The target, a bacterial deazaflavin-dependent oxidoreductase of the nitroreductase family, or one domain of it: MPFPRLLARLNLHVTNRILGPLAAKLPGMGIVVHTGRRTHRQYRSPVMFFRRDNDFIFALTYGRESQWVQNVLAHGSCEFETQGHTLRLSNPRLFHDPRRTVVKPPHRLVLGLLNVSDFLELARSS

The starting design, a 94-residue minibinder: DDFDDDDDSDDLYREYESLAGKFDRALGKAERKVKRMSGDKKKVAKEFVRIASQAKQALRDFLRDNGNPSKSDIRAAISNLGYFYYNLLDILAQ

This is the structural model for those sequences.
Amino acid sequence: MPFPRLLARLNLHVTNRILGPLAAKLPGMGIVVHTGRRTHRQYRSPVMFFRRDNDFIFALTYGRESQWVQNVLAHGSCEFETQGHTLRLSNPRLFHDPRRTVVKPPHRLVLGLLNVSDFLELARSS
Amino acid sequence: DDFDDDDDSDDLYREYESLAGKFDRALGKAERKVKRMSGDKKKVAKEFVRIASQAKQALRDFLRDNGNPSKSDIRAAISNLGYFYYNLLDILAQ
């Protein structure tokens, strides 16, 4: 894998490609399995998240207009693979938090450096 | 005022070095924590720590070797290092 060459382009999409194989296994990442609004096919997207009580909060590094966010909003649910588990999440709620109060330090600082201000909240289905 | 560009670049370099220091400390802590882990979690964390170390070195080399990196280049380096740093913090929180 030409890891140093990919990183030299300094692109978050490239960084996601490097981390993608690990995303379902890392504690702060996972894979959202979502259904295309038009195609009705399933897609898999690596994402960053954190927990708040029973809820899952997703930091929208590519913005609220990304296809996975829009697909989850339209369907009302998704599967989420993280740390060797597969969960069903529902009741998506999109919110804007420019001060990132939903995130505790030190992660808040990092999301500020990444210019993340939009978040998607999902609840675990009981 | 165009002449503020030099001051902004120095601020960006300072921001990068501050993040790099925090990253190095977190990386060291993560390396020690990985030794105490077991199973598949250990394998994943060990691989990530190795990748994160390589990524930081590549970012430093990129900034040093380009001679005169733009503000955009420095900001991109900060963002990429931050992305890896976020995941180091998650490993440490386990």
């Amino acid at each position: 894998m030409p890891f140093p060459r990919l990183l030299a382009r300094l692109n978050l999409h490239v960084t996601n490609r490097i981390l993608g194989p690990l995303a379902a296994k890392l504690p702060g990442m996972g894979i959202v399995v979502h259904t295309g609004r038009r195609t009705h096919r399933q897609y898999r997207s690596p994402v960053m998240f954190f927990r708040r009580d029973n809820d899952f909060i997703f930091a929208l590094t590519y913005g609220r207009e990304s296809q996975w966010v829009q697909n989850v909003l339209a369907h009302g649910s998704c599967e989420f693979e993280t740390q060797g588990h597969t969960l069903r999440l529902s009741n998506p709620r999109l919110f804007h938090d420019p001060r990132r109060t939903v995130v505790k330090p030190p992660h808040r600082l990092v999301l500020g450096l990444l210019n993340v201000s939009d978040f998607l909240e999902l609840a675990r289905s009981s | 005022d165009d002449f503020d560009d030099d001051d902004d670049s120095d601020d960006l370099y300072r921001e990068y070095e501050s993040l790099a220091g925090k990253f190095d400390r977190a990386l060291g802590k993560a390396e020690r924590k990985v030794k105490r882990m077991s199973g598949d979690k250990k394998k994943v964390a060990k691989e990530f720590v190795r990748i994160a170390s390589q990524a930081k070195q590549a970012l430093r080399d990129f900034l040093r070797d380009n001679g005169n990196p733009s503000k955009s280049d420095i900001r991109a380096a900060i963002s990429n290092l931050g992305y890896f740093y976020y995941n180091l913090l998650d490993i440490l929180a386990q």

The site is largely hydrophobic. On the target, a helical stretch from Phe3 to Lys25 leads into a loop bearing Pro27 and Gly28, strands supply Met29, Met48 and Phe50, and another helical stretch runs from Pro106 to Leu114. The binder meets this surface mainly with its second and third helices. All structures here are modeled, and every verdict on binding is a prediction drawn from them, not a measurement.

## Step 1: positions 15, 58 and 62

Glu15Tyr, Ala58Ile and Phe62Met together are predicted to weaken binding greatly. The original side chains rest on target Leu113, Leu7 and Leu10, respectively. The variant cannot be placed reliably, so the cause is unresolved.

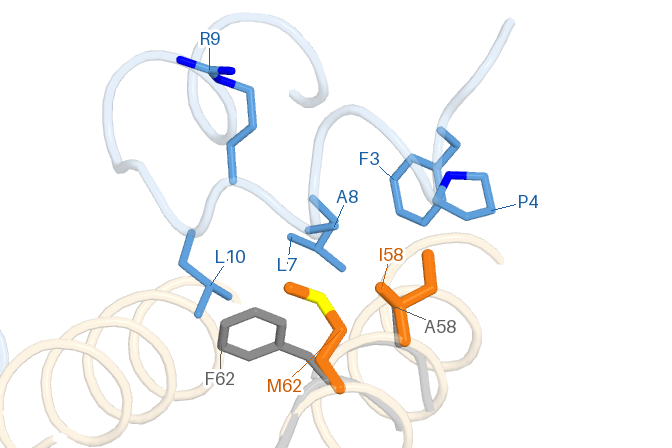
Phe62Met and Ala58Ile overlaid on the earlier pose near target Leu7 and Leu10, with old side chains gray, new ones orange and target residues blue. In every panel, a dashed line is a polar contact in that particular model; the description keeps to bonds found in a majority of the models.

## Step 2: positions 79 and 89

The predicted effect of Ser79Tyr with Leu89Phe is negative. Binder Ser79 grazes target Leu12, Leu113 and Leu114, while Leu89 lies against target Pro106 and His107. Either new ring may be too bulky, but no dependable pose emerges to show this.

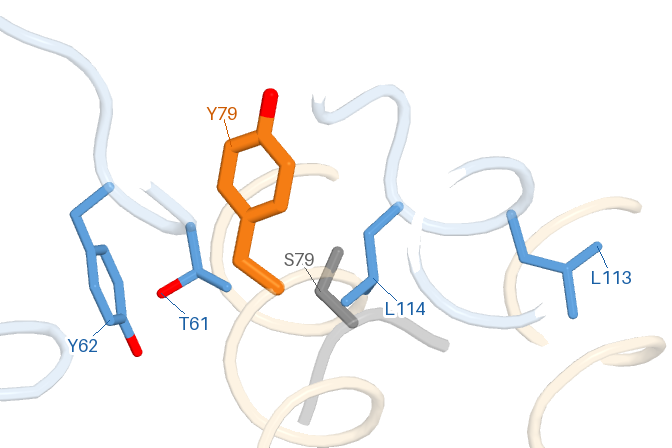
Ser79Tyr beside target Leu113 and Leu114.

## Step 3: position 44

Val44Thr is computed to be favorable and is kept. In the second helix, threonine lies against target Lys25 and Leu26 as valine did, with a hydroxyl replacing a methyl. Binder Asp90 loses its hydrogen bond to the target's Gly28 backbone, so the contacts do not explain the gain.

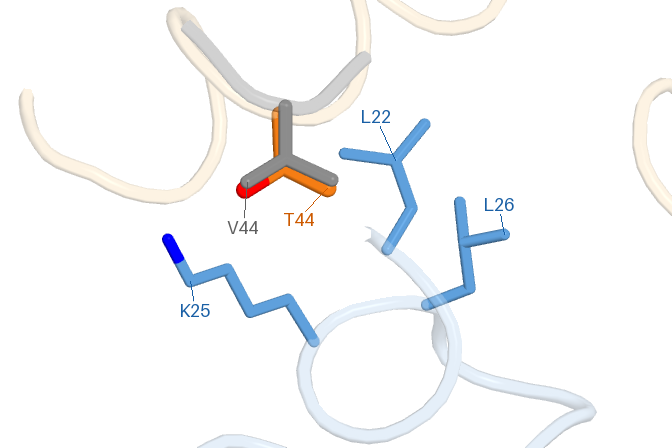
Val44Thr with target Leu22, Lys25 and Leu26.

## Step 4: positions 87 and 90

Asn87Gly with Asp90Ser is predicted to be harmful. Serine preserves the hydrogen bond to target His107 and adds one to the target's Pro27 backbone, but glycine largely gives up asparagine's contact with target Met29. Glycine may also destabilize the third helix.

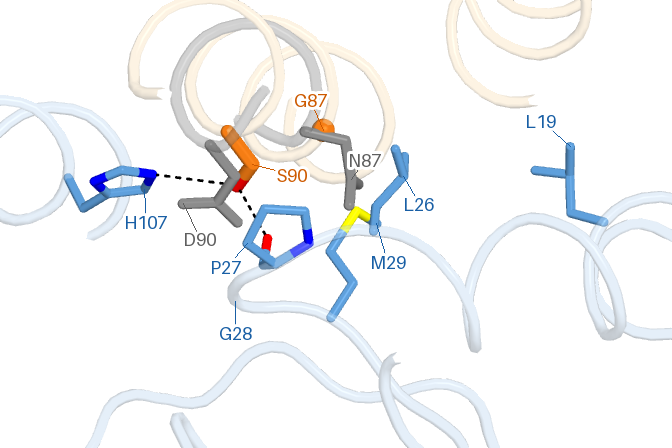
Asp90Ser and Asn87Gly near target Pro27, Met29 and His107.

## Step 5: positions 15 and 86

Glu15Val and Tyr86Trp are predicted to strengthen binding, and both carry forward. Tryptophan retains tyrosine's contacts with target Met48, His107, Val110 and Leu111, reaches Phe50, and hydrogen-bonds to the Gly28 backbone. Valine only brushes target Leu113, where glutamate rested. The larger ring is the likelier contributor, though the pairing leaves that open.

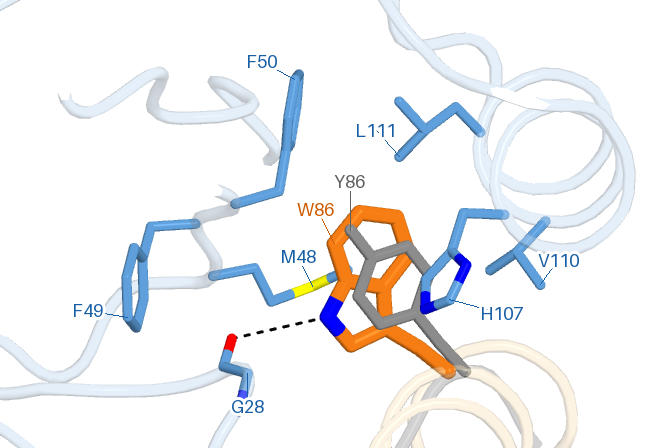
Tyr86Trp among target Gly28, Met48, Phe50 and His107.

## Step 6: position 82

Gly82Phe is computed to be strongly unfavorable. This third-helix glycine sits just within reach of target Val110 and Leu114. The variant has no trustworthy pose; a ring probably exceeds the available space.

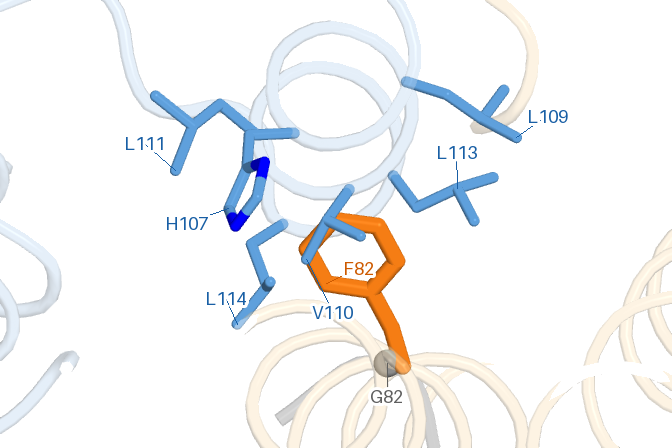
Gly82Phe overlaid on the earlier pose near target Val110 and Leu114.

## Step 7: positions 47, 79 and 83

For Glu47Arg, Ser79Asp and Tyr83Phe, the predicted effect is sharply negative. Arginine keeps glutamate's contact with target Leu22, and phenylalanine keeps tyrosine's packing but loses the hydrogen bond to target Asn16. Aspartate presses a charge against target Leu12 and Leu114, which serine only grazed. Shedding its water there could be costly.

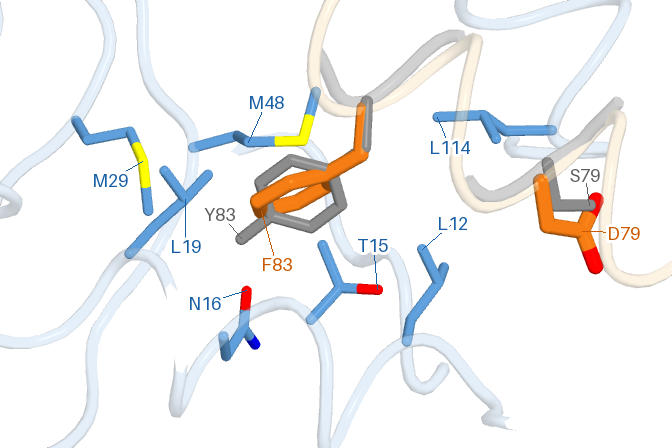
Tyr83Phe and Ser79Asp near target Leu12, Asn16 and Leu114.

## Step 8: position 62

Phe62Ala is predicted to be harmless, but brings no gain and is not kept. By this stage the ring only skims target Ala8, and alanine settles against that residue, suggesting that bulk is dispensable here.

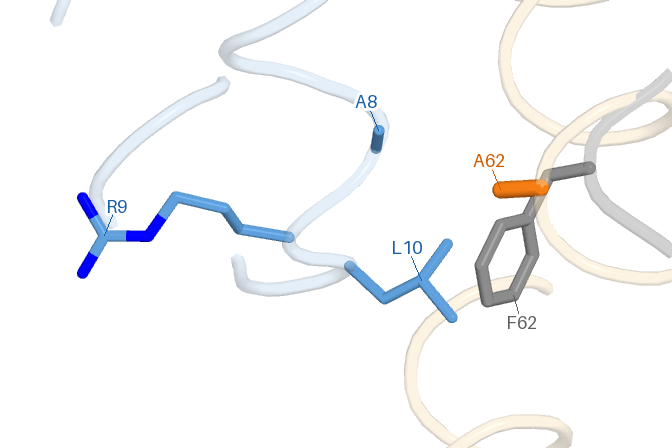
Phe62Ala beside target Ala8 and Leu10.

## Step 9: positions 59 and 91

Leu59Ala with Ile91Met is predicted to be very harmful. Binder position 59 has no stable target contact either way, and methionine, like isoleucine, only brushes target Pro27. Elsewhere, binder Tyr83 loses its hold on target Thr15 and Asn16. Shortening the leucine may loosen the binder's own core.

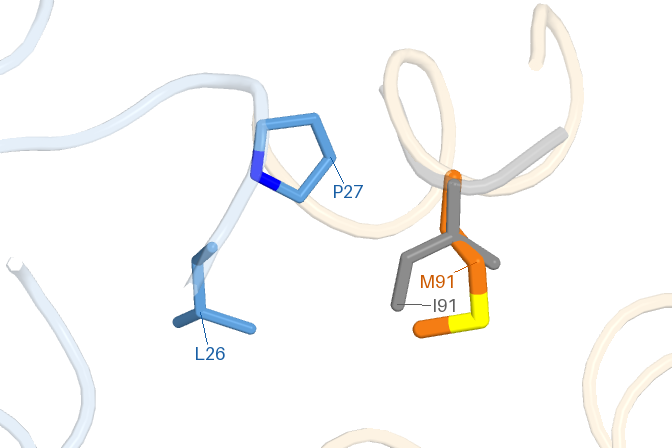
Ile91Met near target Leu26 and Pro27.

## Step 10: position 86

Trp86His is predicted to weaken binding substantially. Histidine still meets target Met48, Phe50 and His107, but loses Val110, Leu111 and the hydrogen bond to Gly28. The smaller, more polar ring apparently underfills this hydrophobic pocket.

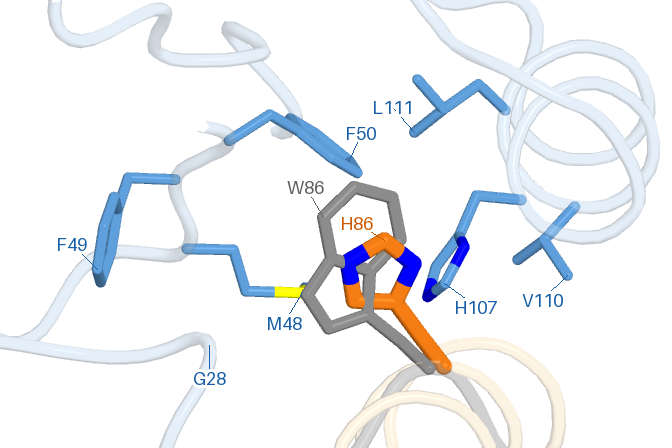
Trp86His among target Gly28, Phe50, Val110 and Leu111.

## Step 11: positions 82 and 83

Gly82Ala and Tyr83Val are computed to be highly favorable, and they join the best design so far. Alanine packs against target Leu113 and Leu114, where glycine offered little, and generally suits a helix better. Valine keeps target Thr15 and Met48 and gains Leu114, while giving up tyrosine's wider reach and its bond to Asn16. Compact nonpolar groups may let the helix seat better, though the credit is shared.

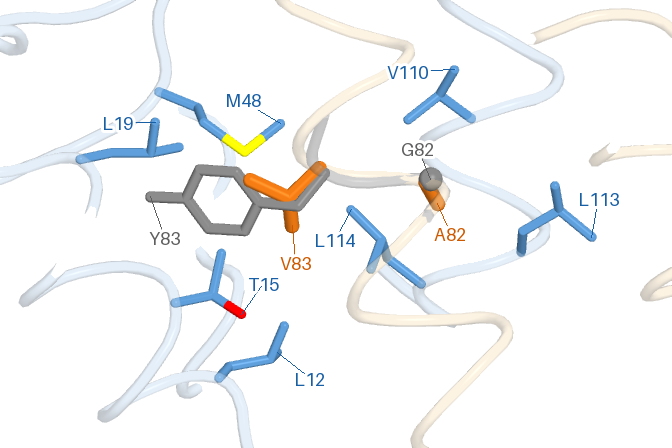
Tyr83Val and Gly82Ala against target Thr15, Met48, Leu113 and Leu114.

## Step 12: positions 34, 77 and 90

Val34Ala, Ala77Val and Asp90Asn have a positive predicted effect, and all are retained. Binder position 34 remains without steady target contact, while Val77 gains a hydrophobic contact with target Leu10. Asparagine removes a charge and keeps the hydrogen bond to target His107, though not the one to Gly28. Their separate contributions are unknown.

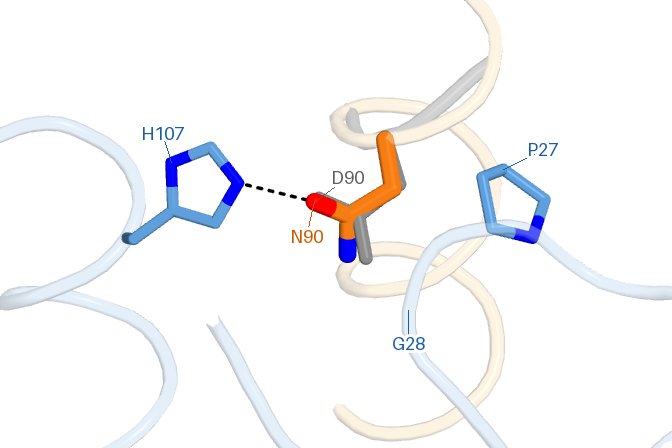
Asp90Asn with target Pro27, Gly28 and His107.

## Step 13: positions 82 and 91

Ala82Trp with Ile91Tyr is computed to be markedly unfavorable. The pose shifts, and Trp82 leaves alanine's place by target Leu113 and Leu114 for the pocket around Met48, Phe50 and His107. Tyrosine meets target Pro27 more loosely than isoleucine did. As in step 6, a ring at 82 seems too large for the original arrangement.

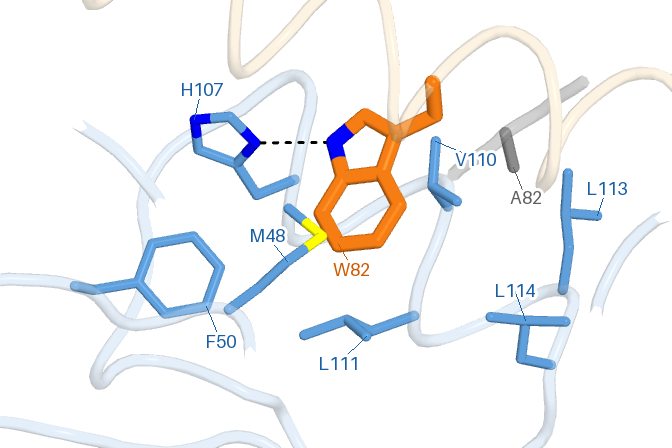
Ala82Trp among target Met48, Phe50, His107 and Leu114.

## Step 14: position 15

The predicted effect of Val15Met is neutral, and valine stays. Both side chains only graze target Leu113 from the first helix, so the added length finds no new surface.

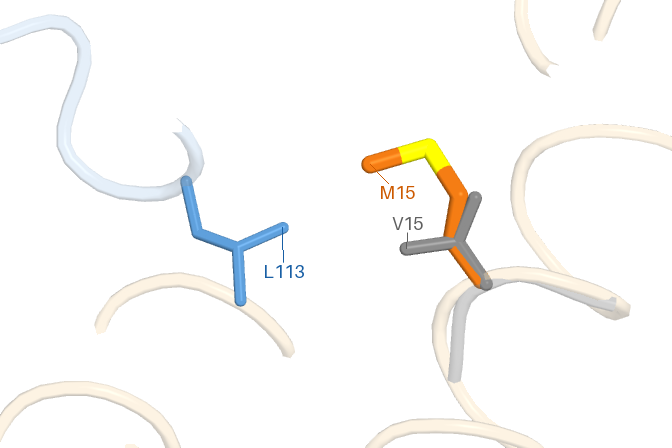
Val15Met beside target Leu113.

## Step 15: positions 54 and 76

Gln54Arg and Ala76Val are predicted to leave binding about unchanged, and neither is kept. Contacts with target Phe3 and Leu10, respectively, become glancing, while binder Phe62 moves from target Leu10 to Ala8. This edge of the site appears tolerant.

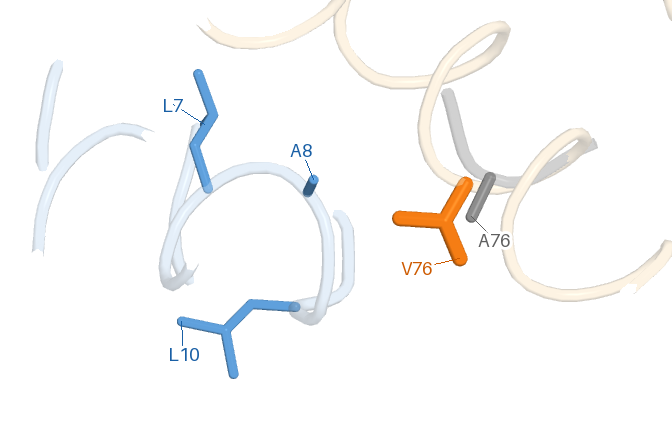
Ala76Val near target Leu7, Ala8 and Leu10.

## Step 16: positions 82 and 90

Ala82Ser with Asn90Asp is predicted to weaken binding. Serine loses target Leu113 and brings a hydroxyl up to Leu114, a plausible mismatch. Aspartate restores the hydrogen bond to target Gly28 but also the charge, and either replacement could be responsible.

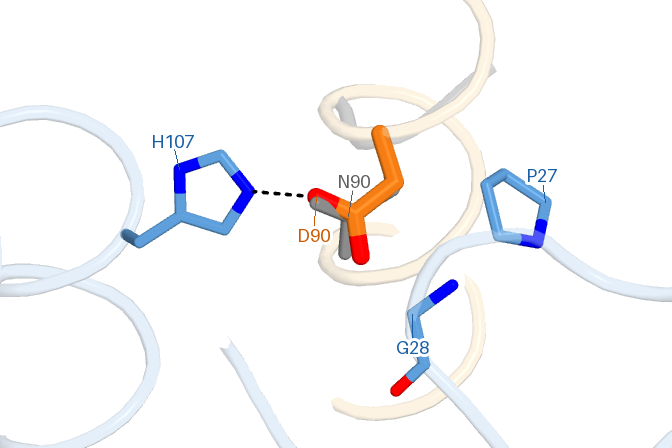
Asn90Asp with target Pro27, Gly28 and His107.

## What the target favors

The best design comes from step 12 and carries Glu15Val, Val34Ala, Val44Thr, Ala77Val, Gly82Ala, Tyr83Val, Tyr86Trp and Asp90Asn. It has a confidently modeled interface and is predicted to bind far more strongly than the starting design.

Its sequence: DDFDDDDDSDDLYRVYESLAGKFDRALGKAERKAKRMSGDKKKTAKEFVRIASQAKQALRDFLRDNGNPSKSDIRAVISNLAVFYWNLLNILAQ

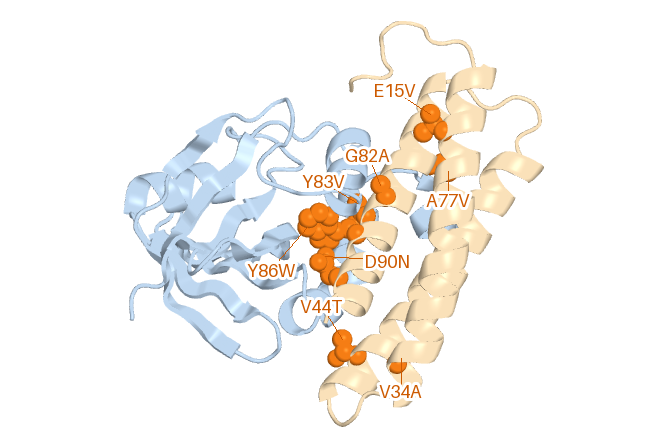
The final complex, with the target pale blue, the binder pale orange and side chains that differ from the start as orange spheres.

The predictions favor a third helix with side chains closely sized to the target's hydrophobic surface. Binder position 86 suits a large aromatic, tryptophan, in the pocket lined by target Met48, Phe50, Val110 and Leu111. Positions 82 and 83 favor the compact pair alanine and valine beside target Leu114. The favored design also has valine at 77 against target Leu10, neutral asparagine at 90 bonding to target His107, and threonine at 44 by target Lys25 and Leu26. Binder Phe48 and Phe84, never varied, cover target Leu19.

The clearest things to avoid are a bulky ring at 82 and histidine at 86. Tyrosine or aspartate at 79, serine at 82, glycine at 87, alanine at 59 and replacements of Leu89 or Ile91 are also suspect, though tested only in combination. Positions 15, 54, 62 and 76 tolerate some change. Overall, the predictions favor snug nonpolar packing over simply adding bulk or hydrogen bonds.